The target was a 3'-5' exonuclease from Eubacteriales, possibly one domain of it: MLESLFQTYDSVIVLDTETTGVNCKSDEIIELGFLRLDRAGERTEEDYLIRLSPGRRLPPVITQLTGIREDELFQNGVEKDVAAEAFVRSLAGEKPLVCAYNAQFDLCFLFYFLHRLGCDGVLQKAQFLDIMAIYKDRRDYPHKLCNAVESYGVDGVNSHRAVDDVNAALEVLLAMERERGDIERYINLFGYNPKYGPPKPQIGSVRYEPQPYQRQKLLYE

The starting binder was a nanobody, numbered sequentially along its chain: QVQLVESGGGLVQAGGSLRLSCAASGFIFSIVTLHWYRQAPGKEREWVAAIEAKGDDTHYADSVKGRFTISRDNAKNTVYLQMNSLKPEDTAVYYCNVDWVYHATLSLQYWGQGTQVTVSS

All structures and effects on binding described here were predicted, and none was measured.

## Step 1: positions 33 and 110

With p.Thr33Pro in CDR1 and p.Tyr110Val in CDR3, the nanobody scored below the starting design. Thr33 had only grazed target Tyr141, and Tyr110 had no stable partner. The variant could not be placed reliably, so contacts did not explain the loss. The start remained the working design.

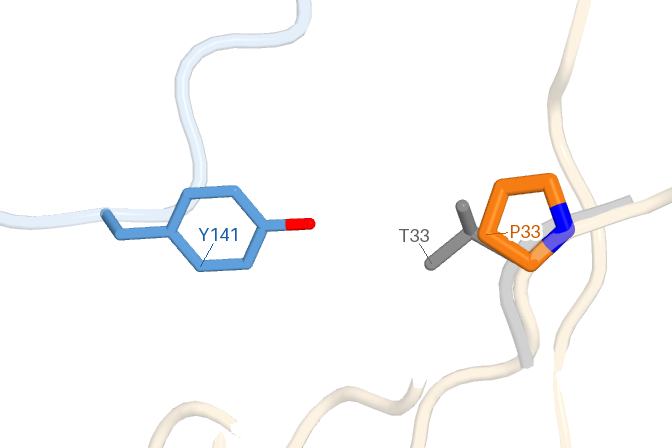
The p.Thr33Pro swap near target Tyr141, with the variant laid onto the earlier pose (old side chain gray, new orange, target blue). In every panel, a dashed line is a polar contact in that particular model; a bond that most other predictions lack is treated as absent in the text.

## Step 2: positions 57 and 103

The swaps p.Asp57Glu in CDR2 and p.His103Lys in CDR3 came out ahead in the prediction and were kept. His103 had hydrogen-bonded to target Glu18, whereas lysine formed salt bridges with target Asp16, Glu18 and Asp106 and bonded to the Thr17 backbone. A long, positively charged side chain plausibly suited this acidic cluster, although its effect was not isolated. Position 57 exchanged a salt bridge with target Lys195 for packing against Tyr213.

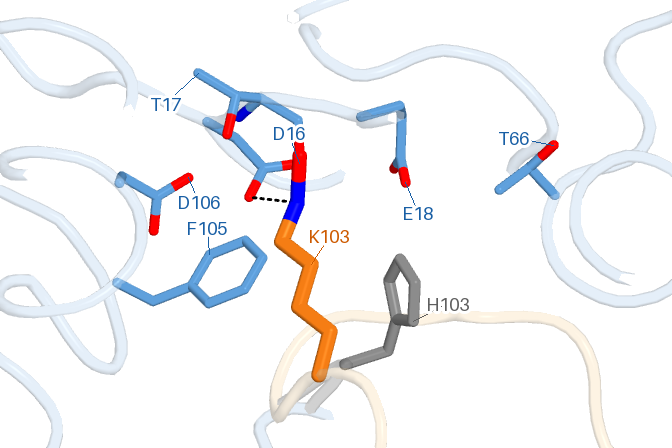
The p.His103Lys swap with target Asp16, Thr17, Glu18, Phe105 and Asp106.

## Step 3: positions 26 and 105

Predicted affinity was far lower after p.Gly26Glu in CDR1 and p.Thr105Trp in CDR3. The Gly26 backbone had bonded to target Gln64, while Thr105 had hydrogen-bonded to target Asp16 and nestled against Tyr101, Leu145 and Asp165. No dependable pose emerged; tryptophan may have been too bulky for that space. Both swaps were dropped.

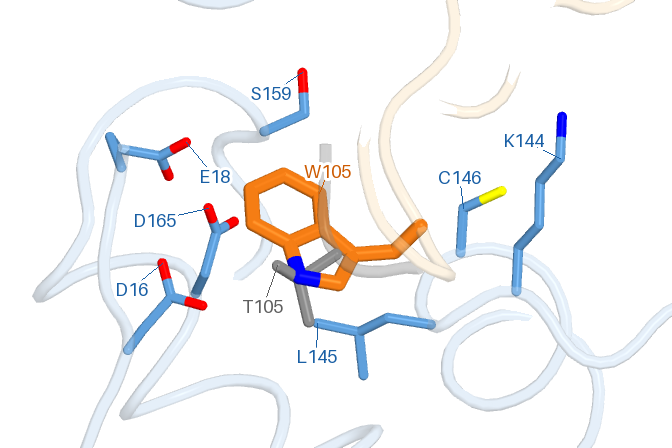
The p.Thr105Trp swap with target Asp16, Leu145 and Asp165.

## Step 4: positions 103 and 108

Combining p.Lys103Tyr and p.Leu108Thr in CDR3 made the nanobody less likely to bind, by the model. Tyrosine lay against target Val22, Leu65 and Phe105 and bonded to the Gly21 backbone, which probably did not repay the lost salt bridges. Thr108 bonded to the target's Leu65 backbone but gave up leucine's contacts with Thr66 and His160. Neither was kept.

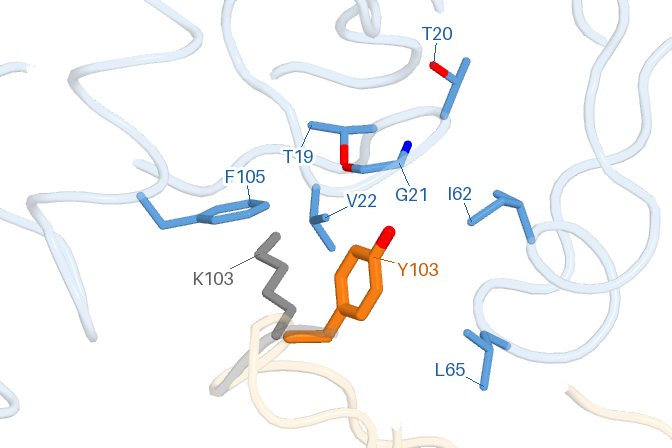
The p.Lys103Tyr swap with target Gly21, Val22, Leu65 and Phe105.

## Step 5: positions 56 and 109

The pair p.Asp56Leu in CDR2 and p.Gln109Asn in CDR3 scored about level with the working design, which stood. Neither original residue had engaged the target much. Leu56 gained packing against target Tyr196, and Asn109 found no lasting partner. Hydrogen bonds lost elsewhere, to target Gln64 and Asn147, may have offset the gain.

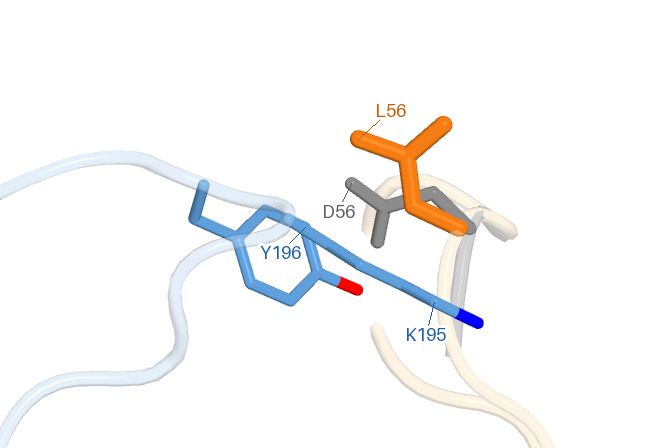
The p.Asp56Leu swap near target Lys195 and Tyr196, with the old binder laid onto the new pose.

## Step 6: positions 102 and 108

After p.Tyr102Gln and p.Leu108Phe in CDR3, predicted affinity was essentially unchanged, and neither was adopted. Tyr102 had hydrogen-bonded to target Thr19 and covered Gly21, Val22, Ile62 and Leu65. Glutamine met target Val22 and Phe105 and bonded through its backbone to Asn102, suggesting that the Thr19 bonds were replaceable. Phe108 retained only target Leu65.

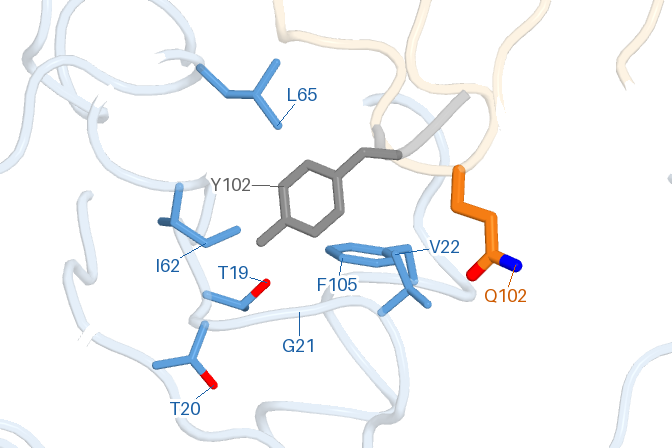
The p.Tyr102Gln swap with target Thr19, Val22, Leu65 and Phe105.

## Step 7: positions 27 and 106

A variant carrying p.Phe27Thr in CDR1 and p.Leu106Ile in CDR3 came out roughly even in the prediction. Position 27 lost only a glancing contact with target Gln64, and isoleucine rested on target Leu65 as leucine had, consistent with their similar hydrophobic character. The working design stayed as it was.

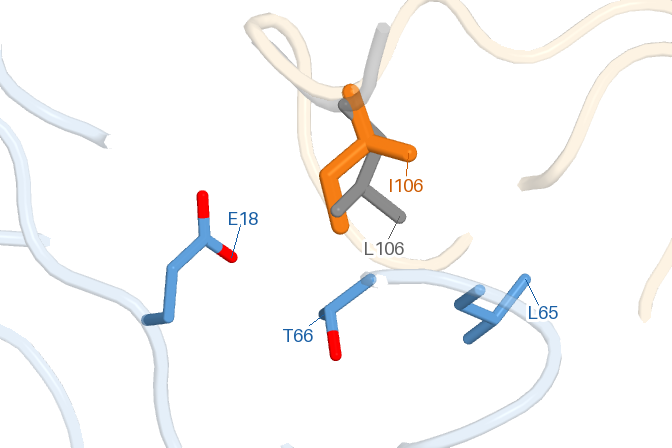
The p.Leu106Ile swap with target Glu18, Leu65 and Thr66.

## Step 8: positions 102 and 107

The CDR3 swaps p.Tyr102Val and p.Ser107Tyr scored below the working design and were discarded. The short valine scarcely reached target Val22 and Leu65, perhaps leaving that hydrophobic patch poorly covered. Tyr107 replaced serine's hydrogen bond to the target's Ser159 backbone with contacts at Lys144, Cys146 and His160. Either change could have been responsible.

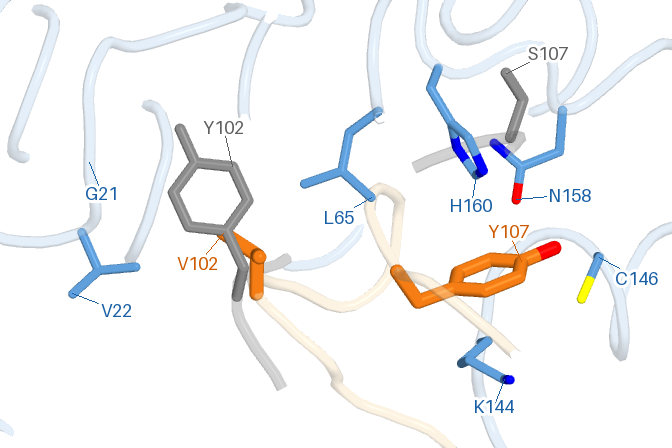
The p.Tyr102Val and p.Ser107Tyr swaps with target Val22, Leu65, Lys144 and His160.

## Step 9: positions 103 and 105

With p.Lys103Asn and p.Thr105Ser in CDR3, the design came out behind in the prediction. Neutral asparagine offered a hydrogen bond to target Glu18 in place of lysine's salt bridges. Serine preserved the bond to target Asp16 but, lacking threonine's methyl group, lost the packing against Tyr101, Leu145 and Asp165. Both losses may have mattered, and the pair was set aside.

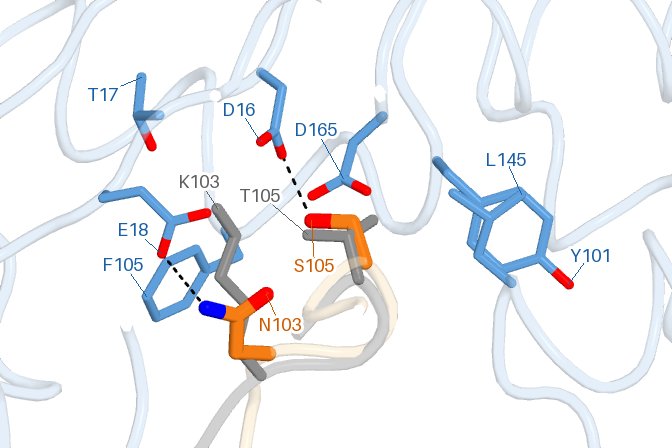
The p.Lys103Asn and p.Thr105Ser swaps with target Asp16, Glu18, Tyr101 and Leu145.

## Step 10: positions 102 and 103

Pairing p.Tyr102Leu with p.Lys103Asn lowered predicted affinity, so neither was retained. Leucine stayed against target Val22 and Leu65 without tyrosine's bonds to Thr19. Asn103 reached the target's Thr17 backbone and Phe105 but could form no salt bridges. Each variant that removed Lys103 had fallen behind, suggesting that its charge mattered, though a second swap was always present.

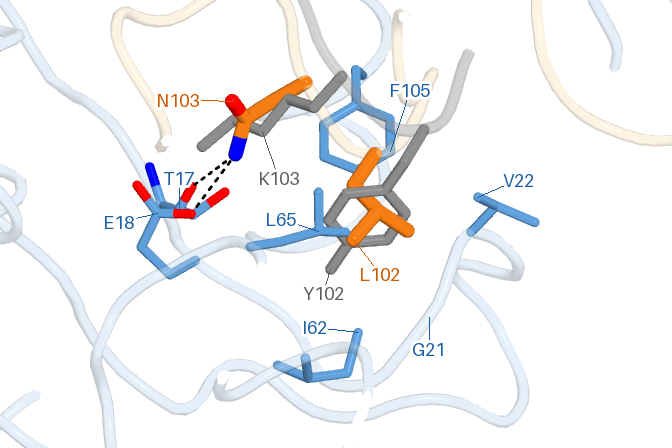
The p.Tyr102Leu and p.Lys103Asn swaps with target Thr17, Val22, Leu65 and Phe105.

## Step 11: positions 100 and 105

The combination of p.Trp100Phe and p.Thr105Leu in CDR3 scored far below the working design and was dropped. Trp100 had leaned on target Leu65, but the variant's own contacts were too uncertain to interpret. Leucine is larger than threonine and has no hydroxyl for target Asp16, so this result, like step 3, hinted at a tight, partly polar site around binder position 105.

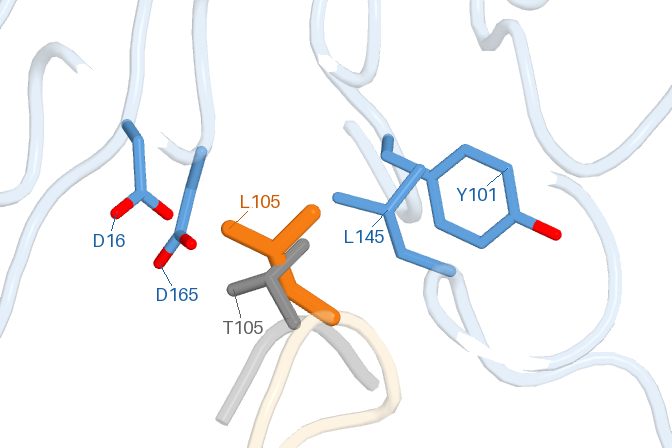
The p.Thr105Leu swap with target Asp16, Tyr101, Leu145 and Asp165.

## Step 12: positions 102 and 106

With p.Tyr102Trp and p.Leu106Gly in CDR3, the nanobody was more likely to bind, by the model, and became the working design. Tryptophan gave up the bonds to target Thr19 and spread over Val22, Ile62, Leu65 and Phe105, a nonpolar surface suited to a broad ring. Gly106 traded packing against target Leu65 for a backbone hydrogen bond to Asp165. The backbones of binder Trp100 and Lys103 also bonded to target Lys144, perhaps because glycine let the loop resettle.

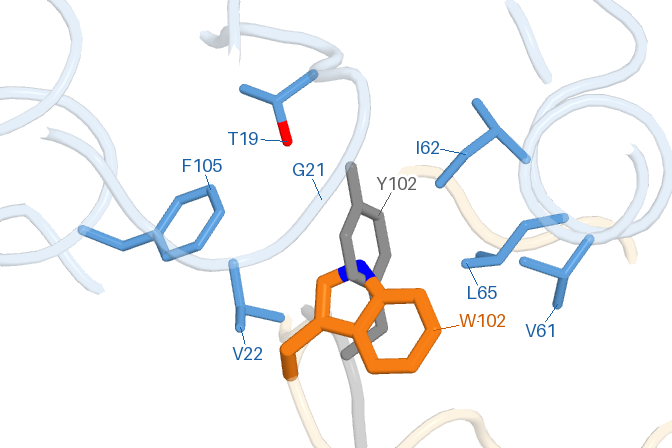
The p.Tyr102Trp swap with target Val22, Ile62, Leu65 and Phe105.

## Step 13: positions 33 and 34

The CDR1 swaps p.Thr33Asp and p.Leu34Val scored above the working design and were carried forward. Aspartate, like threonine, only brushed target Tyr141, and position 34 made no persistent contact before or after. Elsewhere, binder Lys103 gained packing against target Phe105, and binder Glu52 lost a bond to target Tyr141. These contacts offered no clear explanation.

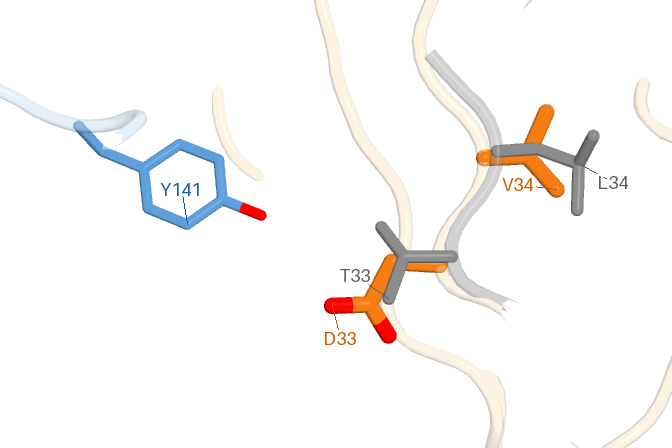
The p.Thr33Asp and p.Leu34Val swaps with target Tyr141.

## Step 14: positions 27 and 31

Introducing p.Phe27Tyr and p.Ile31Val in CDR1 left the design behind in the prediction, and neither was kept. Their faint contacts with target Gln64 and Val61, respectively, disappeared. In CDR2, Asp56 and Glu57 lost salt bridges to target Lys195, so the cost may have been indirect.

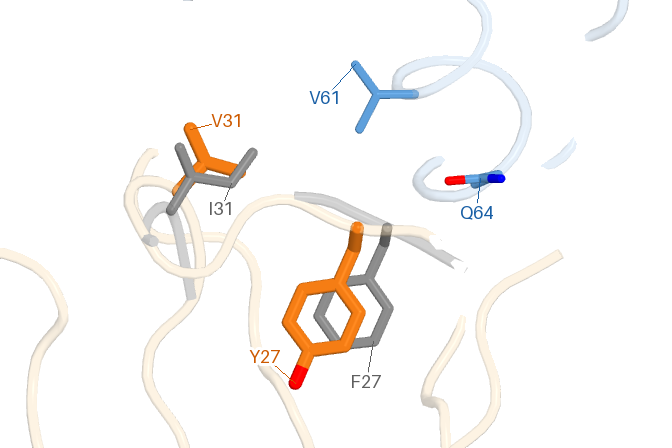
The p.Phe27Tyr and p.Ile31Val swaps with target Val61 and Gln64.

## Step 15: positions 100 and 101

After p.Trp100His and p.Val101Gly in CDR3, predicted affinity was higher, and both were kept. Histidine maintained the packing against target Leu65, with a backbone bond to Lys144. Val101 had lacked a steady partner, and glycine merely skimmed target Lys144. The smaller residues may have let CDR1 approach, since Phe27 now lay against target Gln64 and Leu65, and Ile31 against target Val61. The salt bridges to target Lys195 vanished here too, which argued against their loss alone explaining step 14.

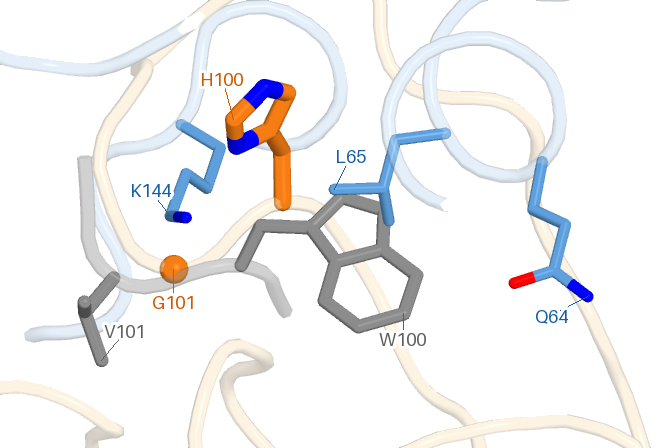
The p.Trp100His and p.Val101Gly swaps with target Gln64, Leu65 and Lys144.

## What the predictions favored

The best design came from step 15 and scored far above the start, with a confidently predicted interface: QVQLVESGGGLVQAGGSLRLSCAASGFIFSIVDVHWYRQAPGKEREWVAAIEAKGDETHYADSVKGRFTISRDNAKNTVYLQMNSLKPEDTAVYYCNVDHGWKATGSLQYWGQGTQVTVSS

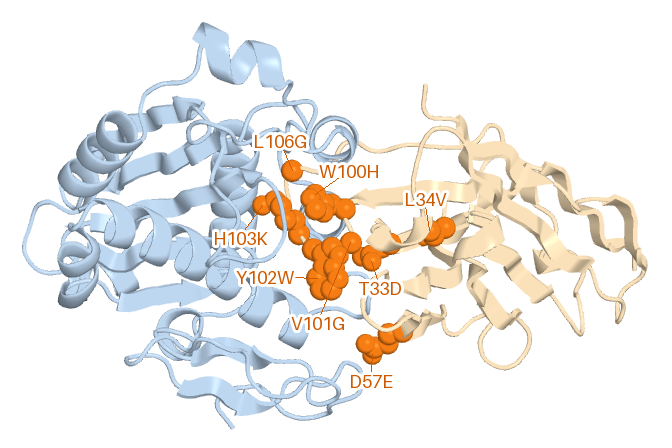
The whole final complex, with the target pale blue, the binder pale orange and side chains that differ from the start as orange spheres.

The predictions favored an interface centered on CDR3: a positive lysine at 103 for the acidic cluster around target Asp16, a compact, hydroxyl-bearing threonine at 105, and a broad ring at 102 beside target Val22, although glutamine was tolerated there. Backbone hydrogen bonds from His100, Ala104 and Gly106 tied the loop to target Lys144, Leu145 and Asp165, respectively.

Around this core, the best design set acidic Asp33 and Asp99 against target Lys144, hydrophobic Phe27, Ile31 and Leu108 along the target's Val61 to Gly67 stretch, and Trp47, Ala50, Glu52 and His59 around target Tyr141.

The predictions disfavored variants with bulky residues at 105 most strongly, and also those with neutral replacements for Lys103, aliphatic residues at 102 or proline at 33. Because the swaps came in pairs, each single-position preference remained an inference.